# An antibody Fv against ferrous iron transport protein A

The starting design was an antibody Fv that sat across strands and loops of ferrous iron transport protein A from Sphingomonas, with both chains contributing to the interface. All structures and outcomes described here were predicted by a model, and none was tested experimentally.

Target sequence: MHDADALLDRPRELGARTSVCRADGTDVPVRLRLLGYDNCEFESDYPFAIGDRVSIRLYRMGYIRARVTVRQGNVVEAEFVKDCPV

Starting design: VH: QVQLQESGPGLVKPSETLSLTCTVSGGSISSSDYEWGWIRQPPGKGLEWIGSIDYSGRTFYNPSLKSRVTISVDTSKNQFSLKMNSMTAADTAVYYCARGKLIREGGSPLLLGAYFDYWGQGTLVTVSS VL: QSALTQPPSVSGAPGQRVAISCTGSSANIGGGSYVHWYQQLPRTAPKLLIYGDNKRPSGVPDRFSGSQSGTSASLVITGLQPEDEADYFCQSYDYRLNADVFGTGTKVTVL

Computed backbone of the complex, before any changes:
């Protein structure tokens, strides 16, 4: 296990933009900070409330569904959700 | 140096199927760094994306054309191809193949975008009886 | 929106600055999708000019620059030269259509 694996598993230092679709159906730009196995962090000045269901847009991949778990300043943390019928 | 070259008939009859092939030289079509696209340009008009195929074989199509377009890859020949059914005069255009450079953050498998960094010279396809 | 909006033409004298706008929607540029620019000289294939909003590939002069804000992007050419007379296209990705979209194109004329 070496630096190459660490680079592949390093979710921080994502400076890249993507789009998040909020619960009301609006798409807003975000800056990804971390992209983990089960969660992510992104920066946004747009409103996000804890518990909001959001979709993180990806190029060619459609989206990942997530729920907002933390909002501190302009940093939003969200956990990925499984597409399970409730 | 990567080069792309379109080949196929320059004249297609109405209602028939257009079949074009793009031959890639100087690089592998199977590389996970790239996807491969078809773009067309009617004479004197703008660019229209037709569709793309990625390194894993997934295809993506312009929704307005999706019902009549098929893009495929032949890795043994380092080629990708376009088929477009039910051609009409409105489909007369220069057809380009192009390489899409994928944008990734570090070594992440997640894609953030792509841009067309190399283009073929284009081939004019005229739809006429 | 299936196309990005550009002015049909802009013009400038040699040495001057011109700017080309590219306006999209919240589903593409406004949603954070990167903007790329292509130069098409007469009767030639497009060539990549700017990628990732503002990055220049090797061989592109630094008088070409790009920027993005809100739902719009801009390509700026400073020190305009006769060989810059061409068509310019922006391109982005539309998350709702899952499709690449090109701008309507801008003809730059050097007076």
């Amino acid at each position: 296990m070496h630096d190459a694996d660490a680079l592949l598993d390093r979710p921080r230092e994502l400076g890249a933009r993507t789009s998040v679709c909020r619960a009301d159906g609006t798409d807003v730009p975000v800056r990804l900070r971390l992209l983990g196995y089960d969660n992510c962090e992104f920066e946004s000045d747009y409103p996000f409330a804890i518990g909001d269901r959001v979709s993180i847009r990806l190029y060619r991949m459609g989206y990942i569904r997530a729920r907002v778990t933390v909002r501190q300043g302009n940093v939003v943390e969200a956990e990925f959700v499984k597409d399970c019928p409730v | 140096q990567v080069q792309l070259q379109e080949s196929g008939p320059g004249l297609v009859k109405p209602s028939e199927t257009l079949s074009l092939t793009c031959t890639v030289s100087g690089g592998s079509i199977s590389s996970s760094d790239y996807e491969w696209g078809w773009i067309r340009q009617p004479p004197g008009k703008g660019l229209e994306w037709i569709g793309s195929i990625d390194y894993s074989g997934r295809t993506f199509y312009n929704p307005s054309l999706k019902s009549r377009v098929t893009i495929s890859v032949d890795t043994s020949k380092n080629q990708f191809s376009l088929k477009m059914n039910s051609m009409t005069a409105a489909d007369t255009a220069v057809y380009y193949c192009a390489r899409g450079k994928l944008i990734r953050e570090g070594g992440s498998p997640l894609l953030l975008g792509a841009y067309f960094d190399y283009w073929g010279q284009g081939t004019l396809v005229t739809v006429s009886s | 929106q299936s196309a990005l909006t550009q002015p049909p033409s802009v013009s400038g004298a040699p040495g001057q600055r011109v700017a080309i706008s590219c306006t999209g929607s919240s589903a593409n540029i406004g949603g954070g999708s990167y903007v790329h620019w292509y130069q098409q000289l007469p009767r030639t294939a497009p060539k990549l000019l700017i990628y990732g909003d503002n990055k220049r590939p090797s061989g592109v002069p630094d008088r070409f620059s790009g920027s993005q804000s809100g739902t719009s992007a801009s390509l700026v050419i400073t020190g305009l030269q006769p060989e810059d007379e061409a068509d310019y296209f922006c391109q982005s990705y539309d998350y709702r259509l899952n499709a690449d979209v090109f701008g309507t194109g801008t003809k730059v004329t050097v007076l």

Numbering runs sequentially along each chain. Target Tyr59 and Arg60 lay where the two antibody chains met, and heavy-chain Glu35 hydrogen-bonded to the first and formed a salt bridge with the second. CDR-H3 laid leucines against target Ala16, Leu35, Leu58 and Tyr59. The light chain covered the target strand from Arg17 to Ser19 and reached across to Asp27.

## Around target Arg17, Tyr59 and Arg60

The first mutant, light-chain Asp53Ile/Tyr93Trp, was predicted to diminish binding relative to the starting design. The aspartate had formed a salt bridge with target Arg17, and the tyrosine had hydrogen-bonded to the backbone of target Arg60. Isoleucine cannot pair with a charge and tryptophan has no hydroxyl, so both interactions may have been lost, although the mutant could not be placed reliably.

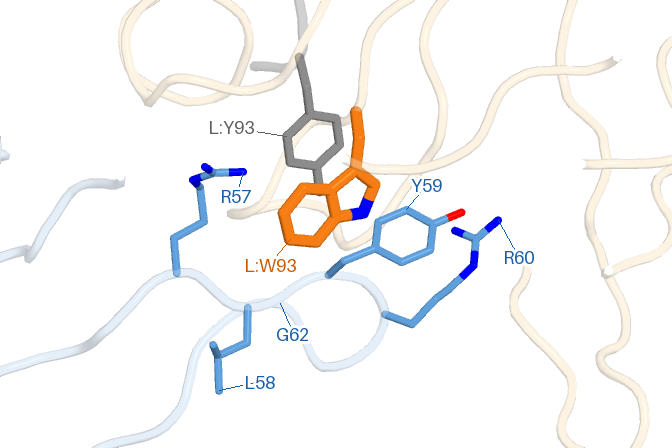
Light-chain Tyr93Trp, with the old side chain in gray, the new one in orange and target residues, including Tyr59 and Arg60, in blue. Only one of the repeated predictions is pictured each time, with dashes for its possible hydrogen bonds; the text goes by what most predictions agree on, which may be fewer bonds.

With heavy-chain Arg58Ser/Leu102Ile, predicted affinity fell. The arginine had only grazed target Arg60 and Met61, and the leucine had only grazed target Tyr59. Such faint contacts do not explain the loss, and the new binding geometry was uncertain.

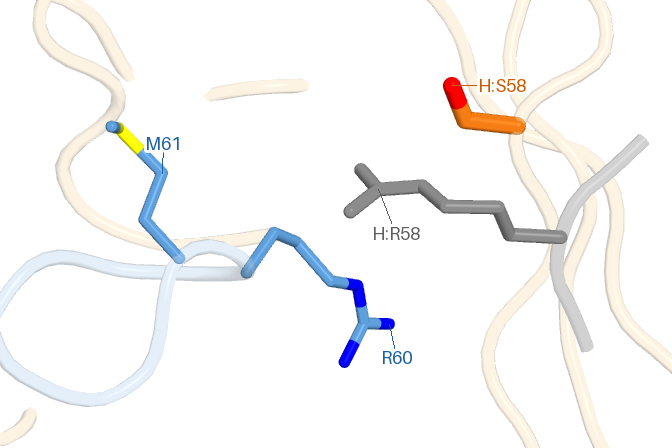
Heavy-chain Arg58Ser beside target Arg60 and Met61.

Heavy-chain Arg58Gly with light-chain Gly32Tyr/Tyr95Gln was predicted to be severely damaging. No dependable pose emerged. Light-chain Tyr95 had rested against target Ser19 and Arg57, and light-chain Gly32 had lain close to target Arg17 and Thr18. The mutant may have removed a useful ring while adding another where there was little room.

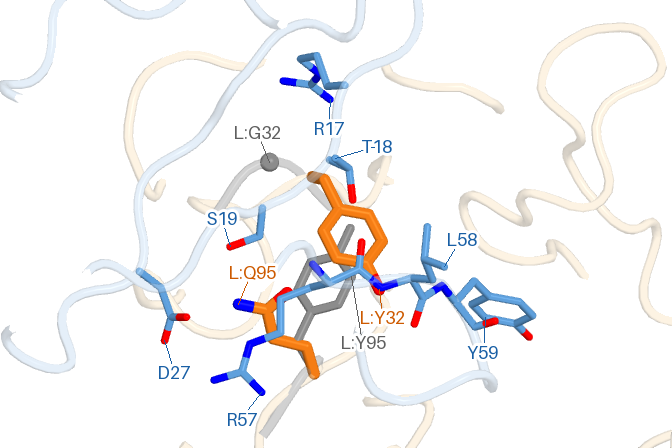
Light-chain Gly32Tyr/Tyr95Gln, superposed on the earlier pose, near target Arg17, Thr18, Ser19 and Arg57.

Heavy-chain Arg58Tyr/Leu112Phe with light-chain Asp100Trp was predicted to boost binding greatly, and this mutant became the current lead. Heavy-chain Tyr58 lay against target Arg60 and hydrogen-bonded to its backbone, where the arginine had hardly made contact. Heavy-chain Phe112 kept the leucine's contact with target Ala16 and extended to Thr18 and Leu32. Light-chain Trp100 gave up the aspartate's salt bridge to target Arg60, gaining packing and a hydrogen bond with Tyr59.

Target Arg60 found another acidic partner in heavy-chain Asp54, while light-chain Gly31, Gln68 and Tyr93 lost hydrogen bonding. The larger aromatic surfaces probably outweighed those losses, but no single substitution can take the credit.

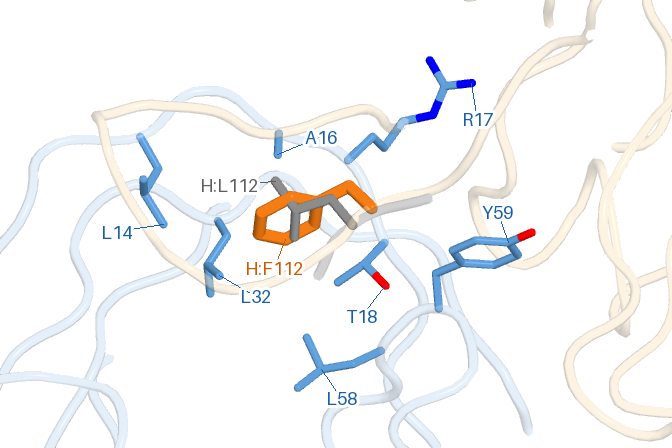
Heavy-chain Leu112Phe among target Ala16, Thr18, Leu32 and Leu58.

## The charge pairs and the backbone at target Tyr59

For heavy-chain Glu35Phe/Ser108Tyr with light-chain Arg96Asp, predicted affinity fell far below that of the current lead. The complex was too uncertain to read. The serine had been peripheral, but the glutamate had engaged target Tyr59 and Arg60, and the arginine had paired with target Asp27. Removing one charge and reversing the other would be expected to break both salt bridges and set two acids against each other.

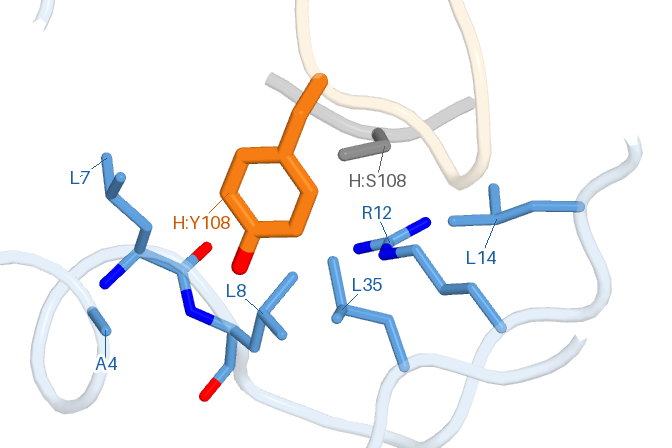
Heavy-chain Ser108Tyr, superposed on the earlier pose, near target Arg12, Leu14 and Leu35.

Heavy-chain Leu111Tyr/Ala114Trp made the modelled interface deteriorate sharply. Both original residues had sat against target Tyr59, and the leucine had also shared a backbone hydrogen bond with it. Two larger rings may have overcrowded this spot, though there was no trustworthy structure to confirm it.

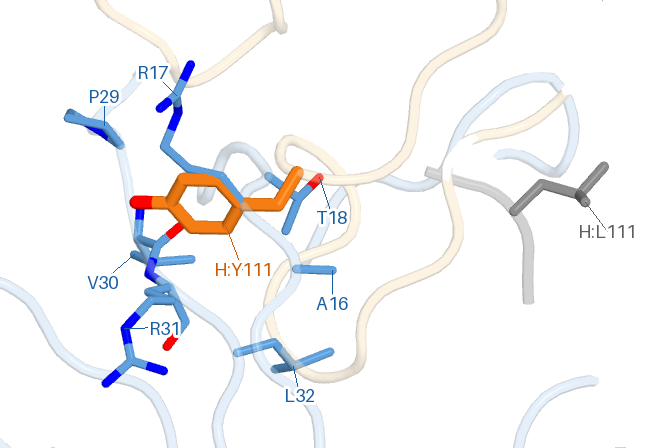
Heavy-chain Leu111Tyr, superposed on the earlier pose, with target Ala16, Thr18, Pro29 and Leu32.

Combining heavy-chain Glu35Gln with light-chain Tyr34Glu/Arg96Asn greatly decreased predicted affinity. The Fv had no well-defined position. Amides can hydrogen-bond but cannot replace the salt bridges to target Arg60 and Asp27. The new glutamate might have suited the charge of target Arg17, but it lacked the tyrosine ring that had lain along that residue.

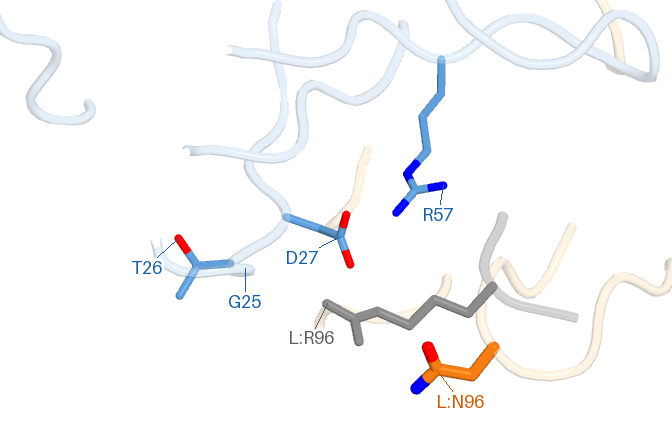
Light-chain Arg96Asn, superposed on the earlier pose, near target Gly25, Asp27 and Arg57.

Light-chain Gly30Lys/Tyr34Arg was predicted to diminish binding substantially. The lysine only brushed target Ser19. The arginine made no lasting contact, whereas the tyrosine had covered target Arg17 and bonded to its backbone, so repulsion between like charges is a plausible cause. The Fv shifted, and the backbone hydrogen bond with target Tyr59 passed from heavy-chain Leu111 to Leu110.

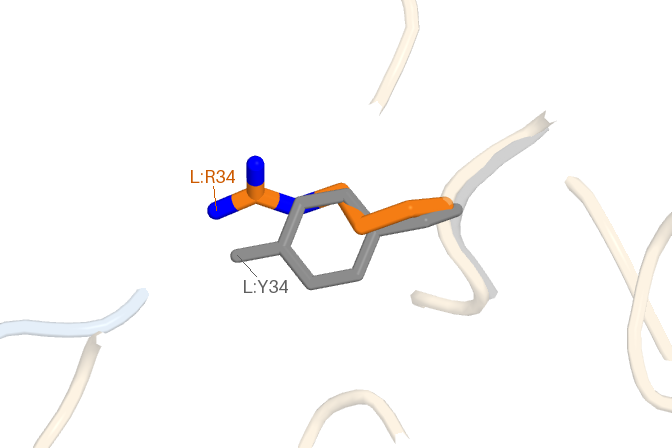
Light-chain Tyr34Arg, with the old binder superposed on the new pose and no target residue close enough to draw.

## CDR-H3 and the patch at target Leu32, Leu35 and Leu58

Heavy-chain Tyr58Arg/Ser108Leu with light-chain Trp100Asp brought a steep fall in predicted affinity. In a shifted pose, the leucine reached target Leu35 and the aspartate regained its salt bridge with target Arg60. However, the aromatic contacts with target Tyr59 and Arg60 at the two reverted positions were gone, and heavy-chain Leu110 left target Leu35. Heavy-chain Phe112 was still present, so it was not enough to preserve the earlier gain in this setting.

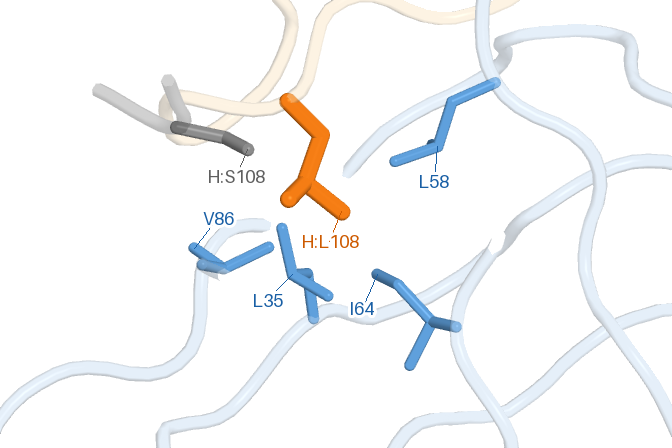
Heavy-chain Ser108Leu near target Leu35, Leu58 and Ile64, with the old binder superposed on the new pose.

Heavy-chain Leu110Met/Phe112Leu with light-chain Tyr34Phe was predicted to be highly damaging. The pose changed, although the methionine still met target Leu35 and Leu58. Heavy-chain Leu112 kept target Ala16 but fell short of Thr18 and Leu32, and light-chain Phe34 stayed against target Arg17 without the hydrogen bond. These were conservative substitutions, which suggests that the reach of a ring or a single hydroxyl can matter here.

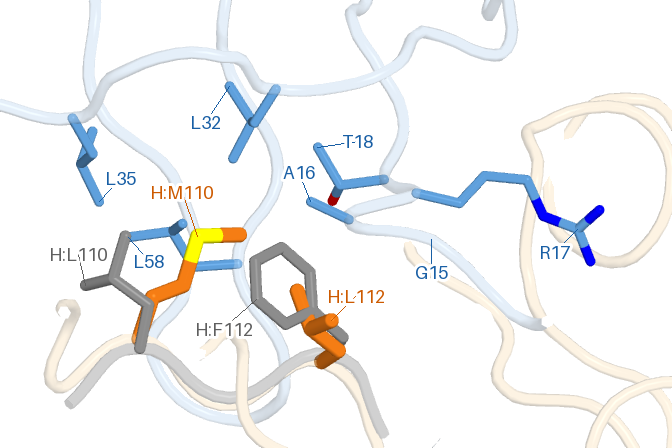
Heavy-chain Leu110Met/Phe112Leu near target Ala16, Leu32, Leu35 and Leu58, with the old binder superposed on the new pose.

With heavy-chain Leu110Tyr and light-chain Gly30Tyr/Trp100Val, predicted affinity decreased. Heavy-chain Tyr110 found room against target Leu35, Leu58 and Ile64, while light-chain Tyr30 merely skimmed target Pro29, as the glycine had. The valine lost the tryptophan's hydrogen bond and most of its contact with target Tyr59, which seems the likeliest cost.

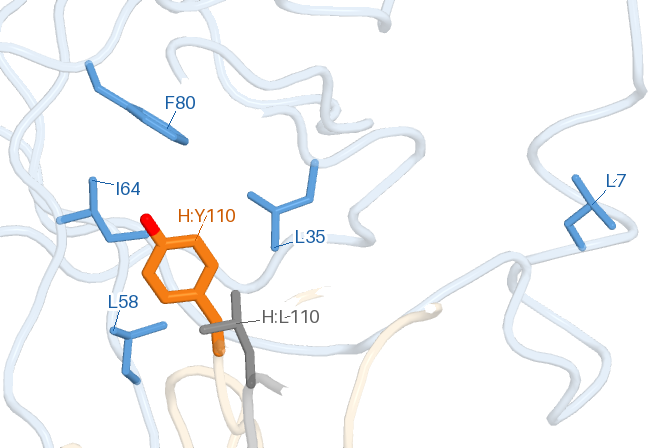
Heavy-chain Leu110Tyr among target Leu7, Leu35, Leu58 and Ile64.

The next mutant carried heavy-chain Glu105Asp/Leu110Pro and light-chain Tyr93Phe, and its modelled interface deteriorated badly. Its contacts could not be assigned with confidence. The glutamate had lain on target Gly15 and Ala16, the tyrosine on target Tyr59, and the leucine on target Leu7, Leu35 and Leu58. Proline may have both reduced that hydrophobic packing and distorted the loop.

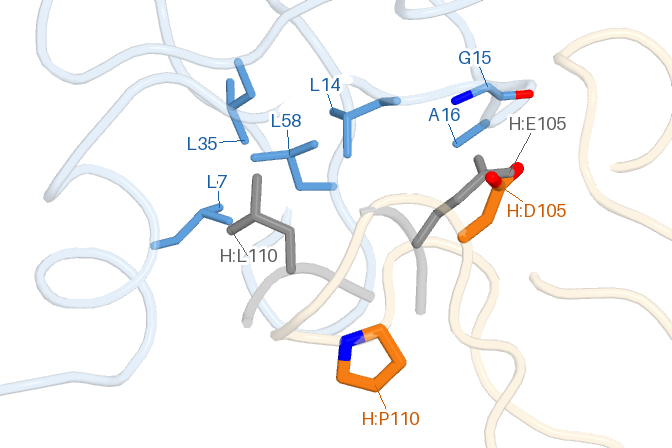
Heavy-chain Glu105Asp/Leu110Pro with target Gly15, Ala16, Leu35 and Leu58.

Heavy-chain Pro109Val/Leu110Lys with light-chain Tyr34Asn was predicted to diminish binding greatly. No convincing arrangement was found. Lysine would bring a charge among the target's leucines, valine would relax a loop position that had met target Leu7, and asparagine is probably too short to cover target Arg17.

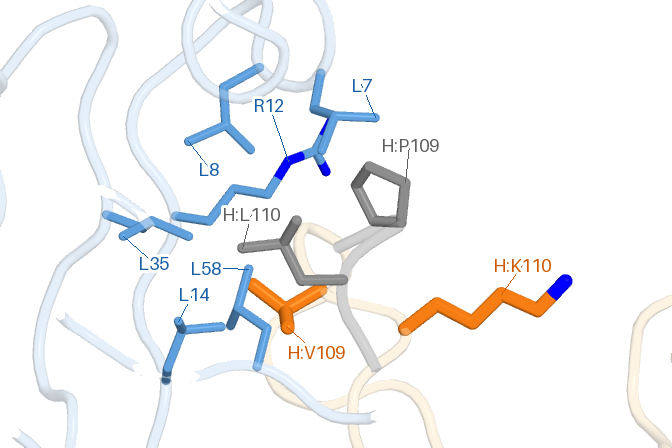
Heavy-chain Pro109Val/Leu110Lys, superposed on the earlier pose, near target Leu7, Leu35 and Leu58.

For heavy-chain Phe112Leu with light-chain Gly31Val/Arg96Lys, predicted affinity fell sharply. The Fv moved, leaving the leucine against target Ala16, Leu32 and Leu35 but away from Thr18. The valine touched target Ser19 without the glycine's backbone hydrogen bond. The lysine held neither of the arginine's partners, target Gly25 and Asp27, so positive charge alone may not suffice there.

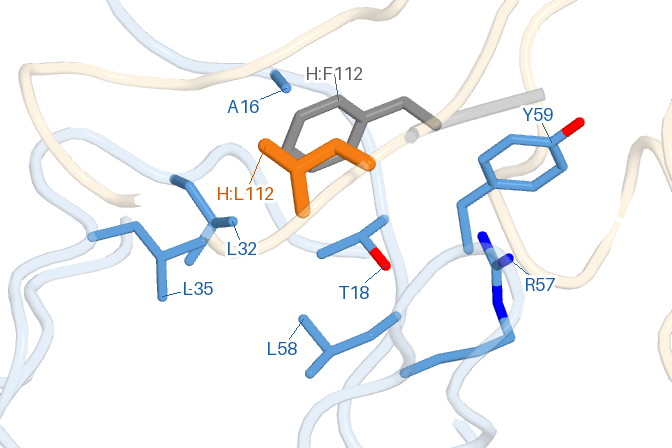
Heavy-chain Phe112Leu among target Ala16, Thr18, Leu32 and Leu35.

## The loop at target Leu14 to Ala16 and the surrounding contacts

Heavy-chain Phe60Ala/Glu105Asp was predicted to be advantageous, and both substitutions were carried into the current lead. The glutamate had hydrogen-bonded to the backbone of target Ala16. The shorter aspartate bonded to the backbones of target Gly15 and Ala16 and lay against Leu14, suggesting a closer fit to this loop. The alanine gave up the phenylalanine's contacts with target Tyr59 and Arg60, and whether that helped or was merely tolerated is unclear. The same aspartate had appeared in the mutant with heavy-chain Pro110, so its companions there were probably responsible for that decline.

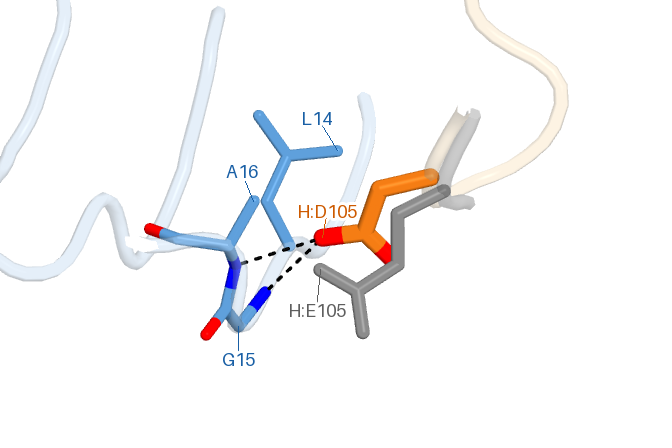
Heavy-chain Glu105Asp beside target Leu14, Gly15 and Ala16.

Against this lead, heavy-chain Leu110Ser with light-chain Gly31Thr/Tyr34Trp produced a large decrease in predicted affinity. The binding mode was unresolved. A small, polar serine would poorly replace a leucine that had touched target Leu35, Leu58 and Met61, and the bulkier light-chain residues may have disturbed the hydrogen bonds to target Ser19 and Arg17.

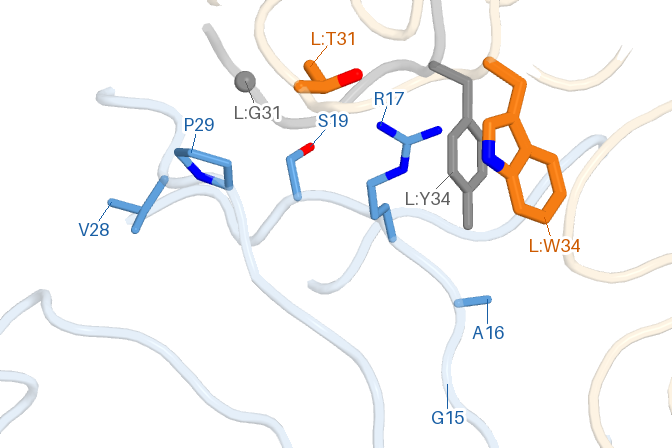
Light-chain Gly31Thr/Tyr34Trp near target Ala16, Arg17, Ser19 and Pro29.

With heavy-chain Ser108Asn/Leu111Ile, the modelled interface deteriorated severely. The asparagine found no stable partner at a position that was already marginal. As the pose shifted, the isoleucine made its backbone hydrogen bond and side-chain contact with target Tyr63 instead of Tyr59, and heavy-chain Glu35 and Leu102 also lost their packing with target Tyr59. Isoleucine branches next to the backbone, which may have disfavored the original pairing.

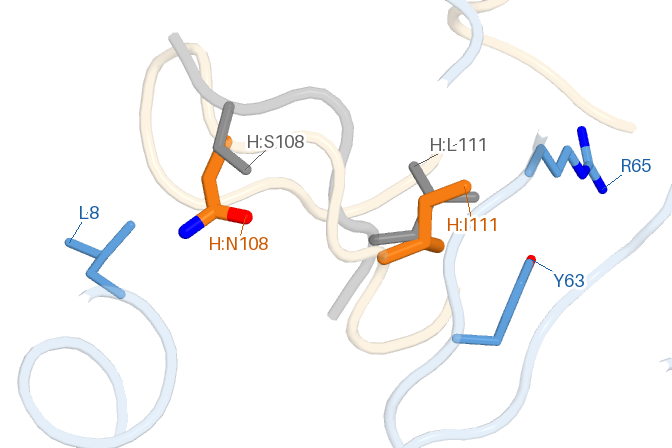
Heavy-chain Ser108Asn/Leu111Ile near target Leu8, Tyr63 and Arg65, with the old binder superposed on the new pose.

Heavy-chain Ser108Ala with light-chain Gly31Tyr/Tyr93Leu was predicted to be very damaging. The model could not settle on a placement. The serine had contributed little contact, so crowding by the new tyrosine near target Ser19, or loss of the old one from beside target Tyr59, seems a more likely cause.

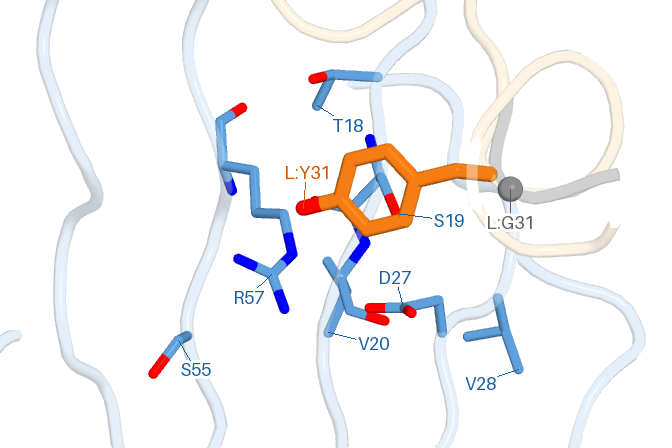
Light-chain Gly31Tyr, superposed on the earlier pose, near target Thr18, Ser19 and Asp27.

## The interface as a whole

The best design carried heavy-chain Arg58Tyr/Phe60Ala/Glu105Asp/Leu112Phe and light-chain Asp100Trp. Its predicted binding was far better than that of the starting design, although its interface was modelled with only moderate confidence.

Final design: VH: QVQLQESGPGLVKPSETLSLTCTVSGGSISSSDYEWGWIRQPPGKGLEWIGSIDYSGYTAYNPSLKSRVTISVDTSKNQFSLKMNSMTAADTAVYYCARGKLIRDGGSPLLFGAYFDYWGQGTLVTVSS VL: QSALTQPPSVSGAPGQRVAISCTGSSANIGGGSYVHWYQQLPRTAPKLLIYGDNKRPSGVPDRFSGSQSGTSASLVITGLQPEDEADYFCQSYDYRLNAWVFGTGTKVTVL

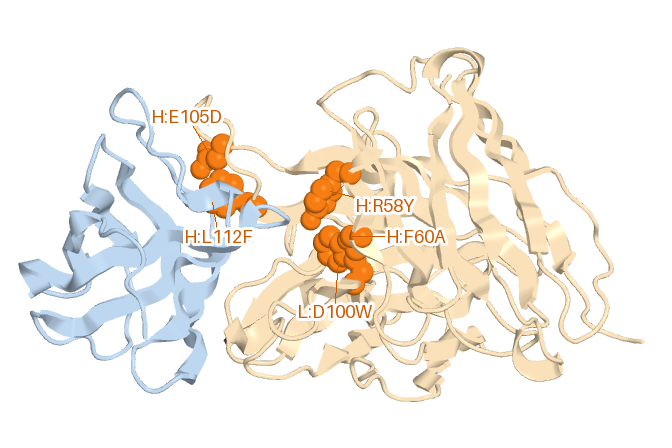
The whole final complex, with the target in pale blue, the binder in pale orange and the side chains that differ from the start as orange spheres.

The predictions favor a binder that surrounds target Tyr59 and Arg60 with rings and acids. Light-chain Tyr93 and Trp100 and heavy-chain Tyr58 supplied the rings, heavy-chain Glu35 and Asp54 supplied the acids, and heavy-chain Leu111 paired with the backbone. For the target's hydrophobic patch they favor leucine at heavy-chain 110 and phenylalanine at heavy-chain 112, with a short acid at heavy-chain 105 for the backbone of target Gly15 and Ala16. Along the strands, they favor keeping light-chain Tyr34 and Asp53 at target Arg17, light-chain Gly31 and Tyr95 at target Ser19, and light-chain Arg96 at target Asp27.

They argue against polar residues or proline at heavy-chain 110, extra bulk or altered branching at heavy-chain 111, larger residues at light-chain 31, and replacing heavy-chain Glu35 or light-chain Tyr34 or Arg96. Every mutant combined substitutions, so these preferences are inferred from groups, and they are best supported where different combinations pointed the same way.